# Mutating a minibinder against a Clostridium Fe2+/Zn2+ uptake regulator

The binder covers a mostly helical surface of its target, a predicted Fe2+/Zn2+ uptake regulation protein from Clostridium, and reaches onto neighbouring loops and strands. This surface mixes arginines and glutamates with tyrosines, threonines and aliphatic side chains. The binder is an 82-residue minibinder with four helices.

Target sequence: MNDYLDSIYEQLKAADITLTYQRKIILQVLFENKDNHLSVEELYHYVRIKNPDTGVATVYRTLELLYQFGIVRKLTFGDNVTRYEMVLNKSEHKHHFICKECGAIIDINDDFISIFNDRISNNYGFYITEQSITFEGLCSQCLKKKSTFIAYSQQK

Starting binder sequence: LSPADRKLLRLQLQVLLAGRAVKRNPTGENRAALEAAKAEYAAEYVRQTGPGDERLHRIFFDAFDAGDWNDEDIDADEKTFN

The two are predicted to dock like this:
Amino acid sequence: MNDYLDSIYEQLKAADITLTYQRKIILQVLFENKDNHLSVEELYHYVRIKNPDTGVATVYRTLELLYQFGIVRKLTFGDNVTRYEMVLNKSEHKHHFICKECGAIIDINDDFISIFNDRISNNYGFYITEQSITFEGLCSQCLKKKSTFIAYSQQK
Amino acid sequence: LSPADRKLLRLQLQVLLAGRAVKRNPTGENRAALEAAKAEYAAEYVRQTGPGDERLHRIFFDAFDAGDWNDEDIDADEKTFN
């Protein structure tokens, strides 16, 4: 038994949200892919493998419910495609790196975020309650492919 | 849930209900109600979150035009949000 999924089931049940069979499958797929940042289409693909009768509108409705309850968060990058990830821990970093060539998304867990927050709070006299930082660039594989071009462009 | 969060979920539900009504009885009145529900949901979404992912809204609305929904989910949510 997965204690995390059970706690989500109880949270939704307590809020009078019916956990239909299709909604449970969608949650299971989200949990199975918790290390991925899934678009609605990708999630729908995996859900349909488990239950071919599930419609994309059901997936979308369920995702909006889960978002409003804080169970998933939305990620929108420069490609303007909404992706979803489970909120497994309230202290999770909301910072990401996206590769502009291949679309790879890397989660950032660097200590400099804490130092940055402290400096901003001290310098401007306010308390940060939420933040989100997205870096766009090239992943290591794409950088290797473009190393000659990067050096060439820097000559200017 | 905050009142704004519940409003957005309720408006999305109204799109679902209107889409089902069109599939069951495709009159001009029902089609107009569906378009009005889509417009209201999209407007509230933008008000709460900004322009967002327009492609996502099209995917959702296209699924409706194709009749791609779960009656059990809609009926359950109608009791909860209405």

All structures and outcomes described here are computed, and none comes from an experiment. Each design adds one mutation to the parent, the best design so far, and is compared with it.

1. D77L, in binder helix 4, gives a far poorer predicted binder. In the parent, D77 forms salt bridges with target R23 and R61. Leucine has no charge to offer these arginines, which probably accounts for the loss, although the mutant cannot be placed reliably on the target and its contacts are unknown. D77 stays.

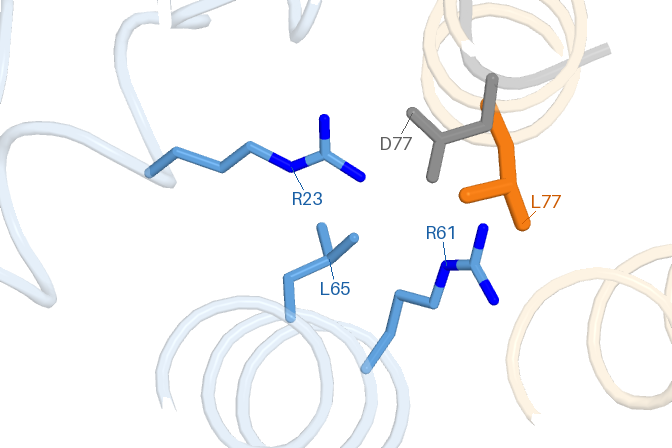
D77L laid onto the parent's pose, with the old side chain in gray, the new one in orange, and target R23, R61 and L65 in blue. The close-ups each come from a single predicted structure, whose polar contacts are dashed; only those that persist from model to model count as bonds in the text.

2. With Q12I, in helix 1, the modelled interaction gets weaker. Glutamine hydrogen-bonds to target R61 and lies against both R61 and E64. Isoleucine touches target Y60 and R61 but makes no hydrogen bond, suggesting that a bulky nonpolar group suits this charged spot less well. The parent is kept.

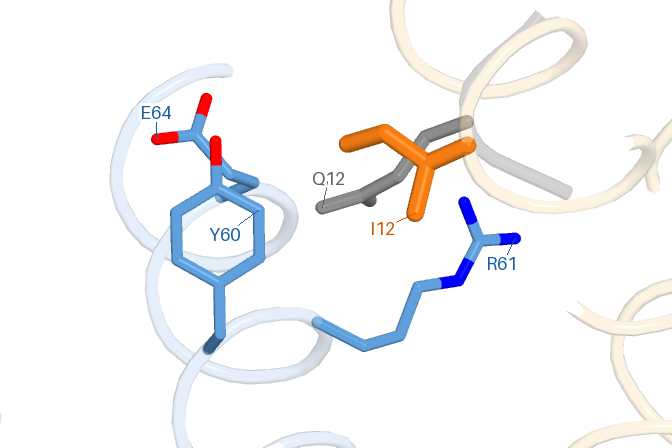
Q12I with target Y60, R61 and E64.

3. T49E changes helix 2, and the modelled interface improves. Threonine has no lasting contact with the target, whereas the longer glutamate reaches target Y67, resting against it and forming a hydrogen bond. Elsewhere, binder D68 gains hydrogen bonds to target Y44 and the V56 backbone, while binder N70 loses its bond to target Q22. The added reach is a plausible cause of the gain, and T49E is carried forward.

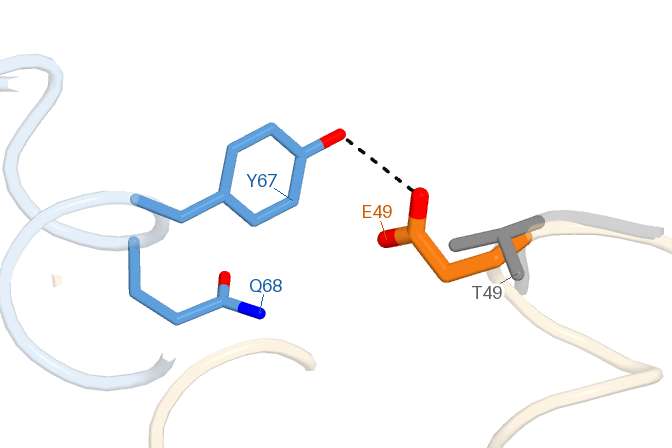
T49E beside target Y67 and Q68.

4. L1I, at the binder's N terminus, leaves the modelled interface about as good as the parent's. Leucine touches target Q68 and F69, while its isomer touches only F69. The contact with Q68 from this position seems to matter little, and the mutation is not kept.

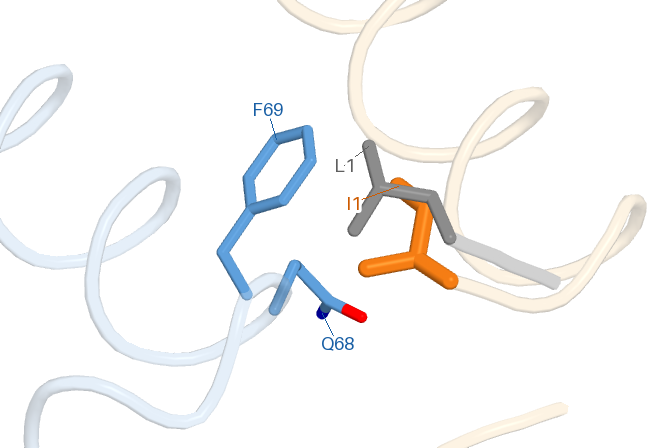
L1I near target Q68 and F69.

5. Q12K, in helix 1, makes the modelled interaction much weaker. Lysine gives up glutamine's hydrogen bond to target R61, instead touching Y60 and forming a salt bridge with E64. Binder L16 also loses contact with target R61, and binder D68 loses the hydrogen bonds gained in design 3. A positive charge beside R61 may disturb that arginine at a cost greater than the new salt bridge repays. Q12 stays.

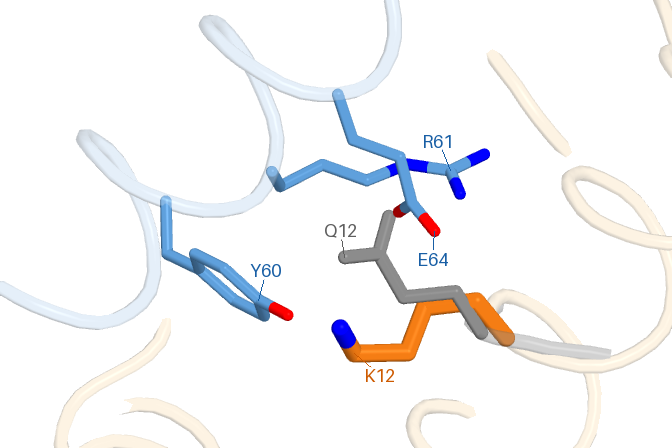
Q12K among target Y60, R61 and E64.

6. D5K, in helix 1, yields a better predicted binder. Aspartate simply rests against target Q68. Lysine preserves that contact and adds a hydrogen bond to the Q68 backbone, although binder D77 sits less closely against target R61. The likely advantage is that lysine's long side chain can donate a hydrogen bond to a backbone carbonyl, which a carboxylate cannot do. D5K joins T49E in the parent.

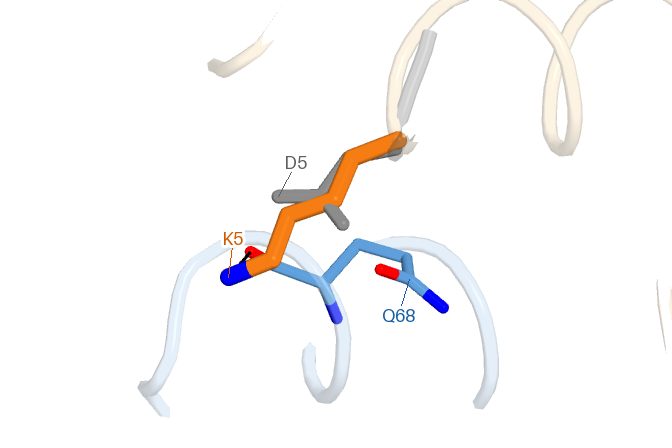
D5K next to target Q68.

7. After I59V, in helix 3, the modelled interaction is essentially unchanged. Isoleucine lies against target E41, and valine, one carbon smaller, only grazes it. Binder Q12 also loses contact with target Y60. Neither contact appears to contribute much, and the parent retains I59.

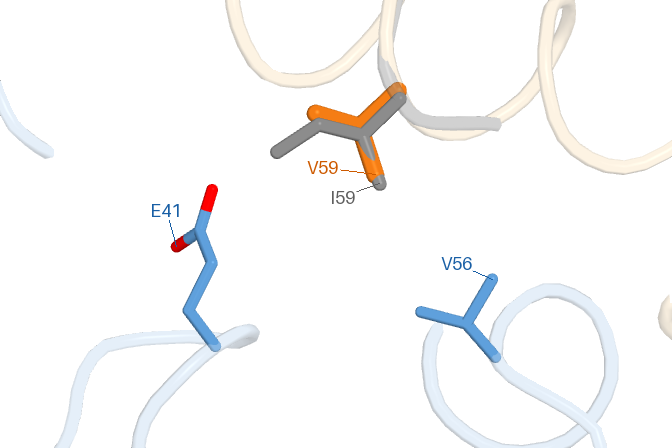
I59V with target E41 and V56.

8. With L9H, in helix 1, the modelled interface deteriorates sharply. Leucine nestles among target E64, L65 and Q68, and its backbone hydrogen-bonds to R61. Histidine keeps only the contacts with L65 and Q68, and nearby binder Q12 no longer rests against target Y60 or E64. A flat, polar ring probably fits poorly where an aliphatic side chain meets the target helix. L9 stays.

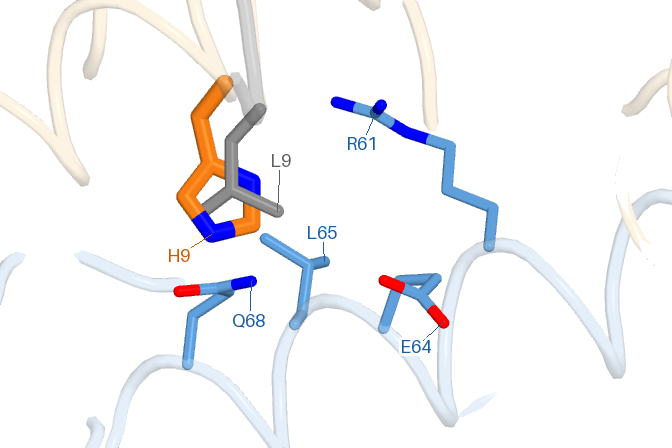
L9H among target R61, E64, L65 and Q68.

9. N70Q, in the loop before helix 4, produces a poorer predicted binder. Asparagine touches target Q22 and hydrogen-bonds to target T58 and the backbones of target D53 and G55. Glutamine keeps all of these and also touches target T54, so the contacts do not explain the result. The parent is kept.

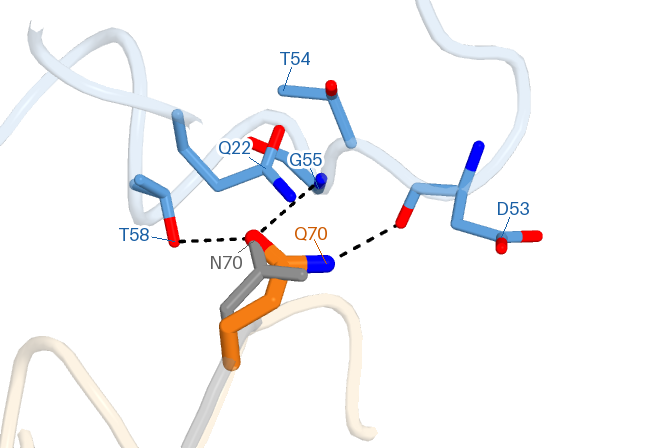
N70Q with target Q22, D53, T54, G55 and T58.

10. F64V shrinks a side chain in helix 3, and the modelled interaction gets stronger. Phenylalanine makes no persistent target contact, and valine only brushes target A57. Elsewhere, binder A63 gains contact with target V56 and binder D77 settles against target R61, while binder D68 loses its hydrogen bond to target Y44. The benefit may therefore be indirect, with removal of the large ring letting other residues seat more closely. F64V is carried forward with T49E and D5K.

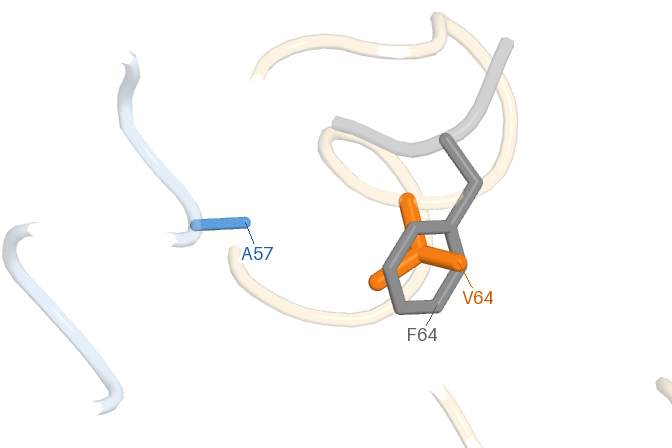
F64V beside target A57.

11. E72D, in helix 4, makes no appreciable difference to the modelled interface. Glutamate leans on target T20, which the shorter aspartate scarcely reaches. With the charge conserved, close contact at this position seems dispensable. The parent retains E72.

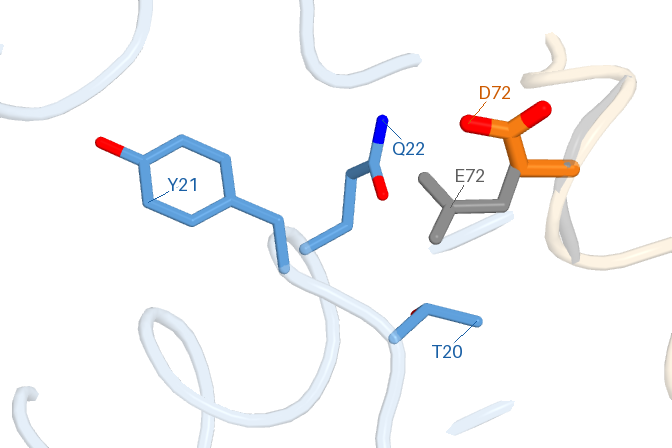
E72D near target T20, Y21 and Q22.

12. T80Y, near the end of helix 4, gives a predicted binder on a par with the parent. Threonine touches target D16 and hydrogen-bonds to its backbone. Tyrosine keeps the contact without the bond, and binder L13 gains contact with target R61. Either the bond is worth little or the new packing offsets its loss. T80 stays.

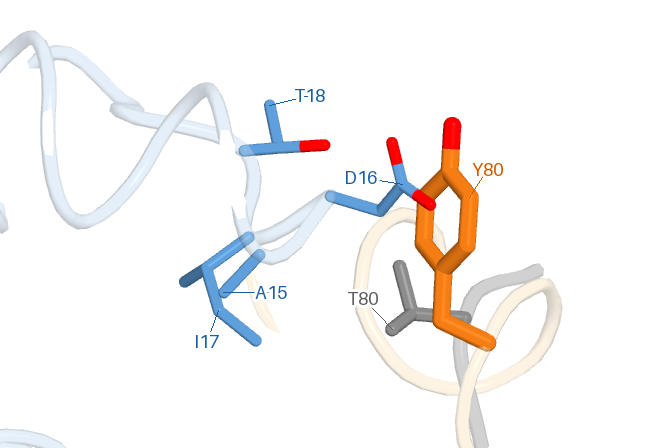
T80Y with target A15, D16, I17 and T18.

13. With D73S, also in helix 4, the modelled interaction holds roughly steady. Aspartate forms a salt bridge with target R23, hydrogen-bonds to T20 and lies against T20 and T58. Serine preserves only the hydrogen bond. This salt bridge thus appears expendable, perhaps because binder D77 still pairs with target R23. The mutation is not kept.

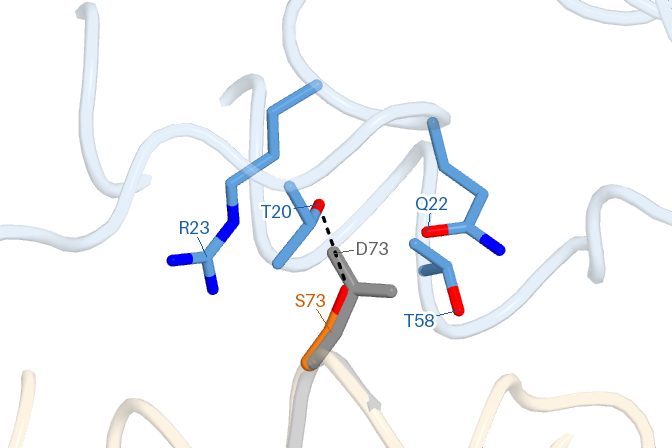
D73S among target T20, Q22, R23 and T58.

14. Q12V, in helix 1, is neither a better nor a poorer predicted binder. Valine loses glutamine's hydrogen bond to target R61 and its contact with E64, and only skims Y60 and R61. Binder Y41 and I59 gain contacts with target Y60 and E41, respectively, while binder K5 loses its bond to target Q68. The hydrogen bond from position 12 is evidently not essential in this parent, so its loss alone may not explain design 2. Q12 stays.

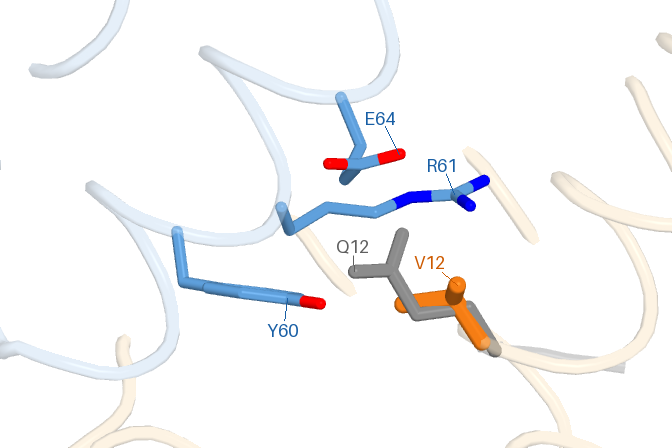
Q12V beside target Y60, R61 and E64.

15. Q12S leaves the modelled interaction about as strong as before. Serine's small hydroxyl side chain hydrogen-bonds to target R61, as glutamine does, and also to E64. Binder Y41 gains a bond to target E64, but binder K5 loses its bond to target Q68, and binder L16 and F81 lose their contacts with target R61 and L65, respectively. Gains and losses seem to balance, and the parent is kept. Taken together, the variants suggest that position 12 tolerates small residues, whereas a larger one must suit target R61, although they are not all made in the same parent.

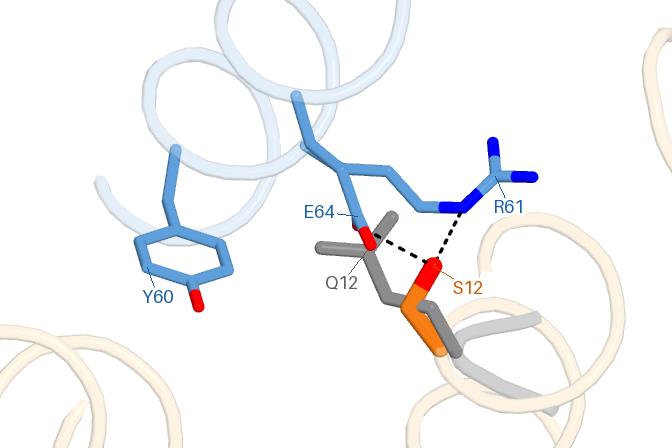
Q12S with target Y60, R61 and E64.

16. D53L, in the binder loop before helix 3, has little net effect on the modelled interface. Aspartate hydrogen-bonds to the side chain and backbone of target T82, while leucine makes only glancing contact with target T76 and T82. Binder R55 also loses its salt bridge with target E41. A new hydrogen bond from binder Y45 to target E64 may compensate. The parent keeps its aspartate.

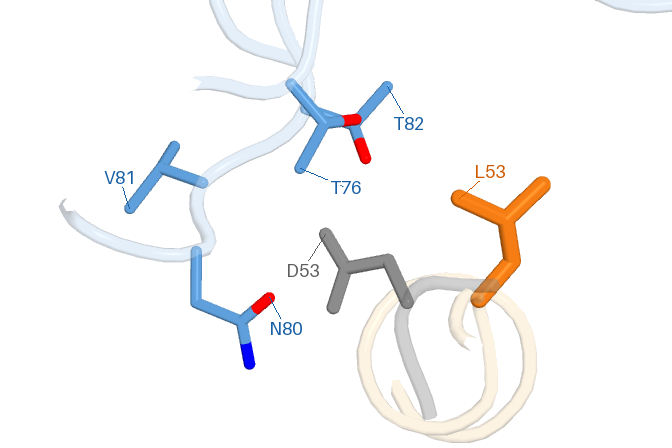
Binder mutation D53L near target T76, N80, V81 and T82.

17. N70D, in the loop before helix 4, gives a comparable predicted binder. Aspartate retains the hydrogen bonds to target T58 and the G55 backbone, loses the one to the target D53 backbone, and adds one to target Q22. This exchange fits a side chain that has asparagine's shape but can only accept hydrogen bonds. Set beside N70Q, it suggests that length matters more here than charge. N70 stays.

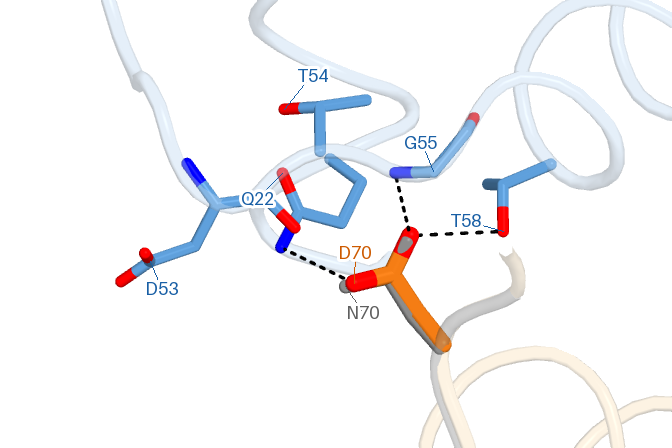
N70D among target Q22, D53, T54, G55 and T58.

18. With L56M, in helix 3, the modelled interaction stays much the same. Leucine sits against target V40, Y60 and T82, and methionine covers the same patch while extending to Y84. Either hydrophobic side chain appears to fill the site adequately, and the parent retains L56.

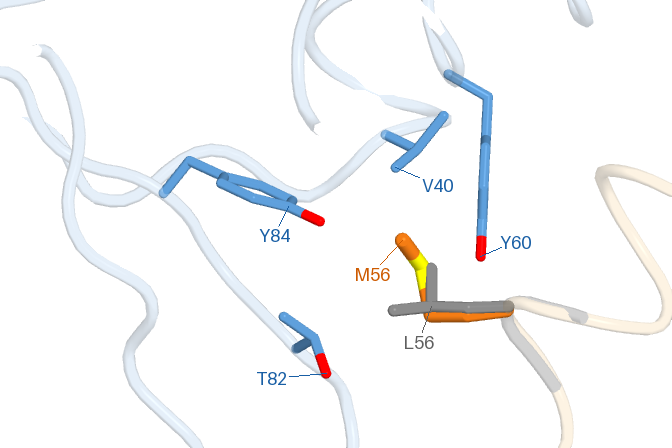
L56M with target V40, Y60, T82 and Y84.

The best design overall is design 10, which carries D5K, T49E and F64V. It is a far better predicted binder than the starting design, and its interface is modelled with confidence.

Final binder sequence: LSPAKRKLLRLQLQVLLAGRAVKRNPTGENRAALEAAKAEYAAEYVRQEGPGDERLHRIFFDAVDAGDWNDEDIDADEKTFN

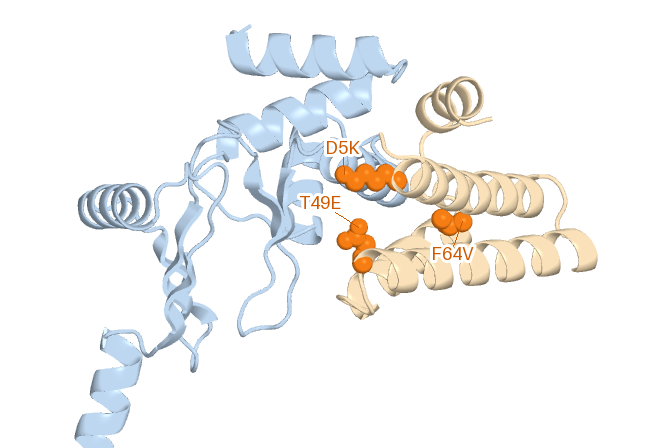
The final complex, with the target in pale blue, the binder in pale orange, and the side chains changed by D5K, T49E and F64V as orange spheres.

Against this target, the predictions favor a binder organized around target R61 and its helix. Binder positions 77 and 9 appear to carry the interface: an aspartate at 77 pairs with target R23 and R61, and a leucine at 9 fits against target E64, L65 and Q68. Further along that helix, the predictions favor long polar side chains, with glutamate at 49 reaching target Y67 and lysine at 5 reaching the target Q68 backbone. They also prefer valine to phenylalanine at binder position 64.

Elsewhere in the binder, glutamine, serine or valine serves at 12, asparagine or aspartate at 70, and leucine or methionine at 56. Positions 1, 53, 59, 72, 73 and 80 each tolerate the one replacement tried. The choices the predictions most strongly disfavor are leucine in place of the acid at 77, histidine at 9 and lysine at 12, followed by isoleucine at 12 and the longer glutamine at 70.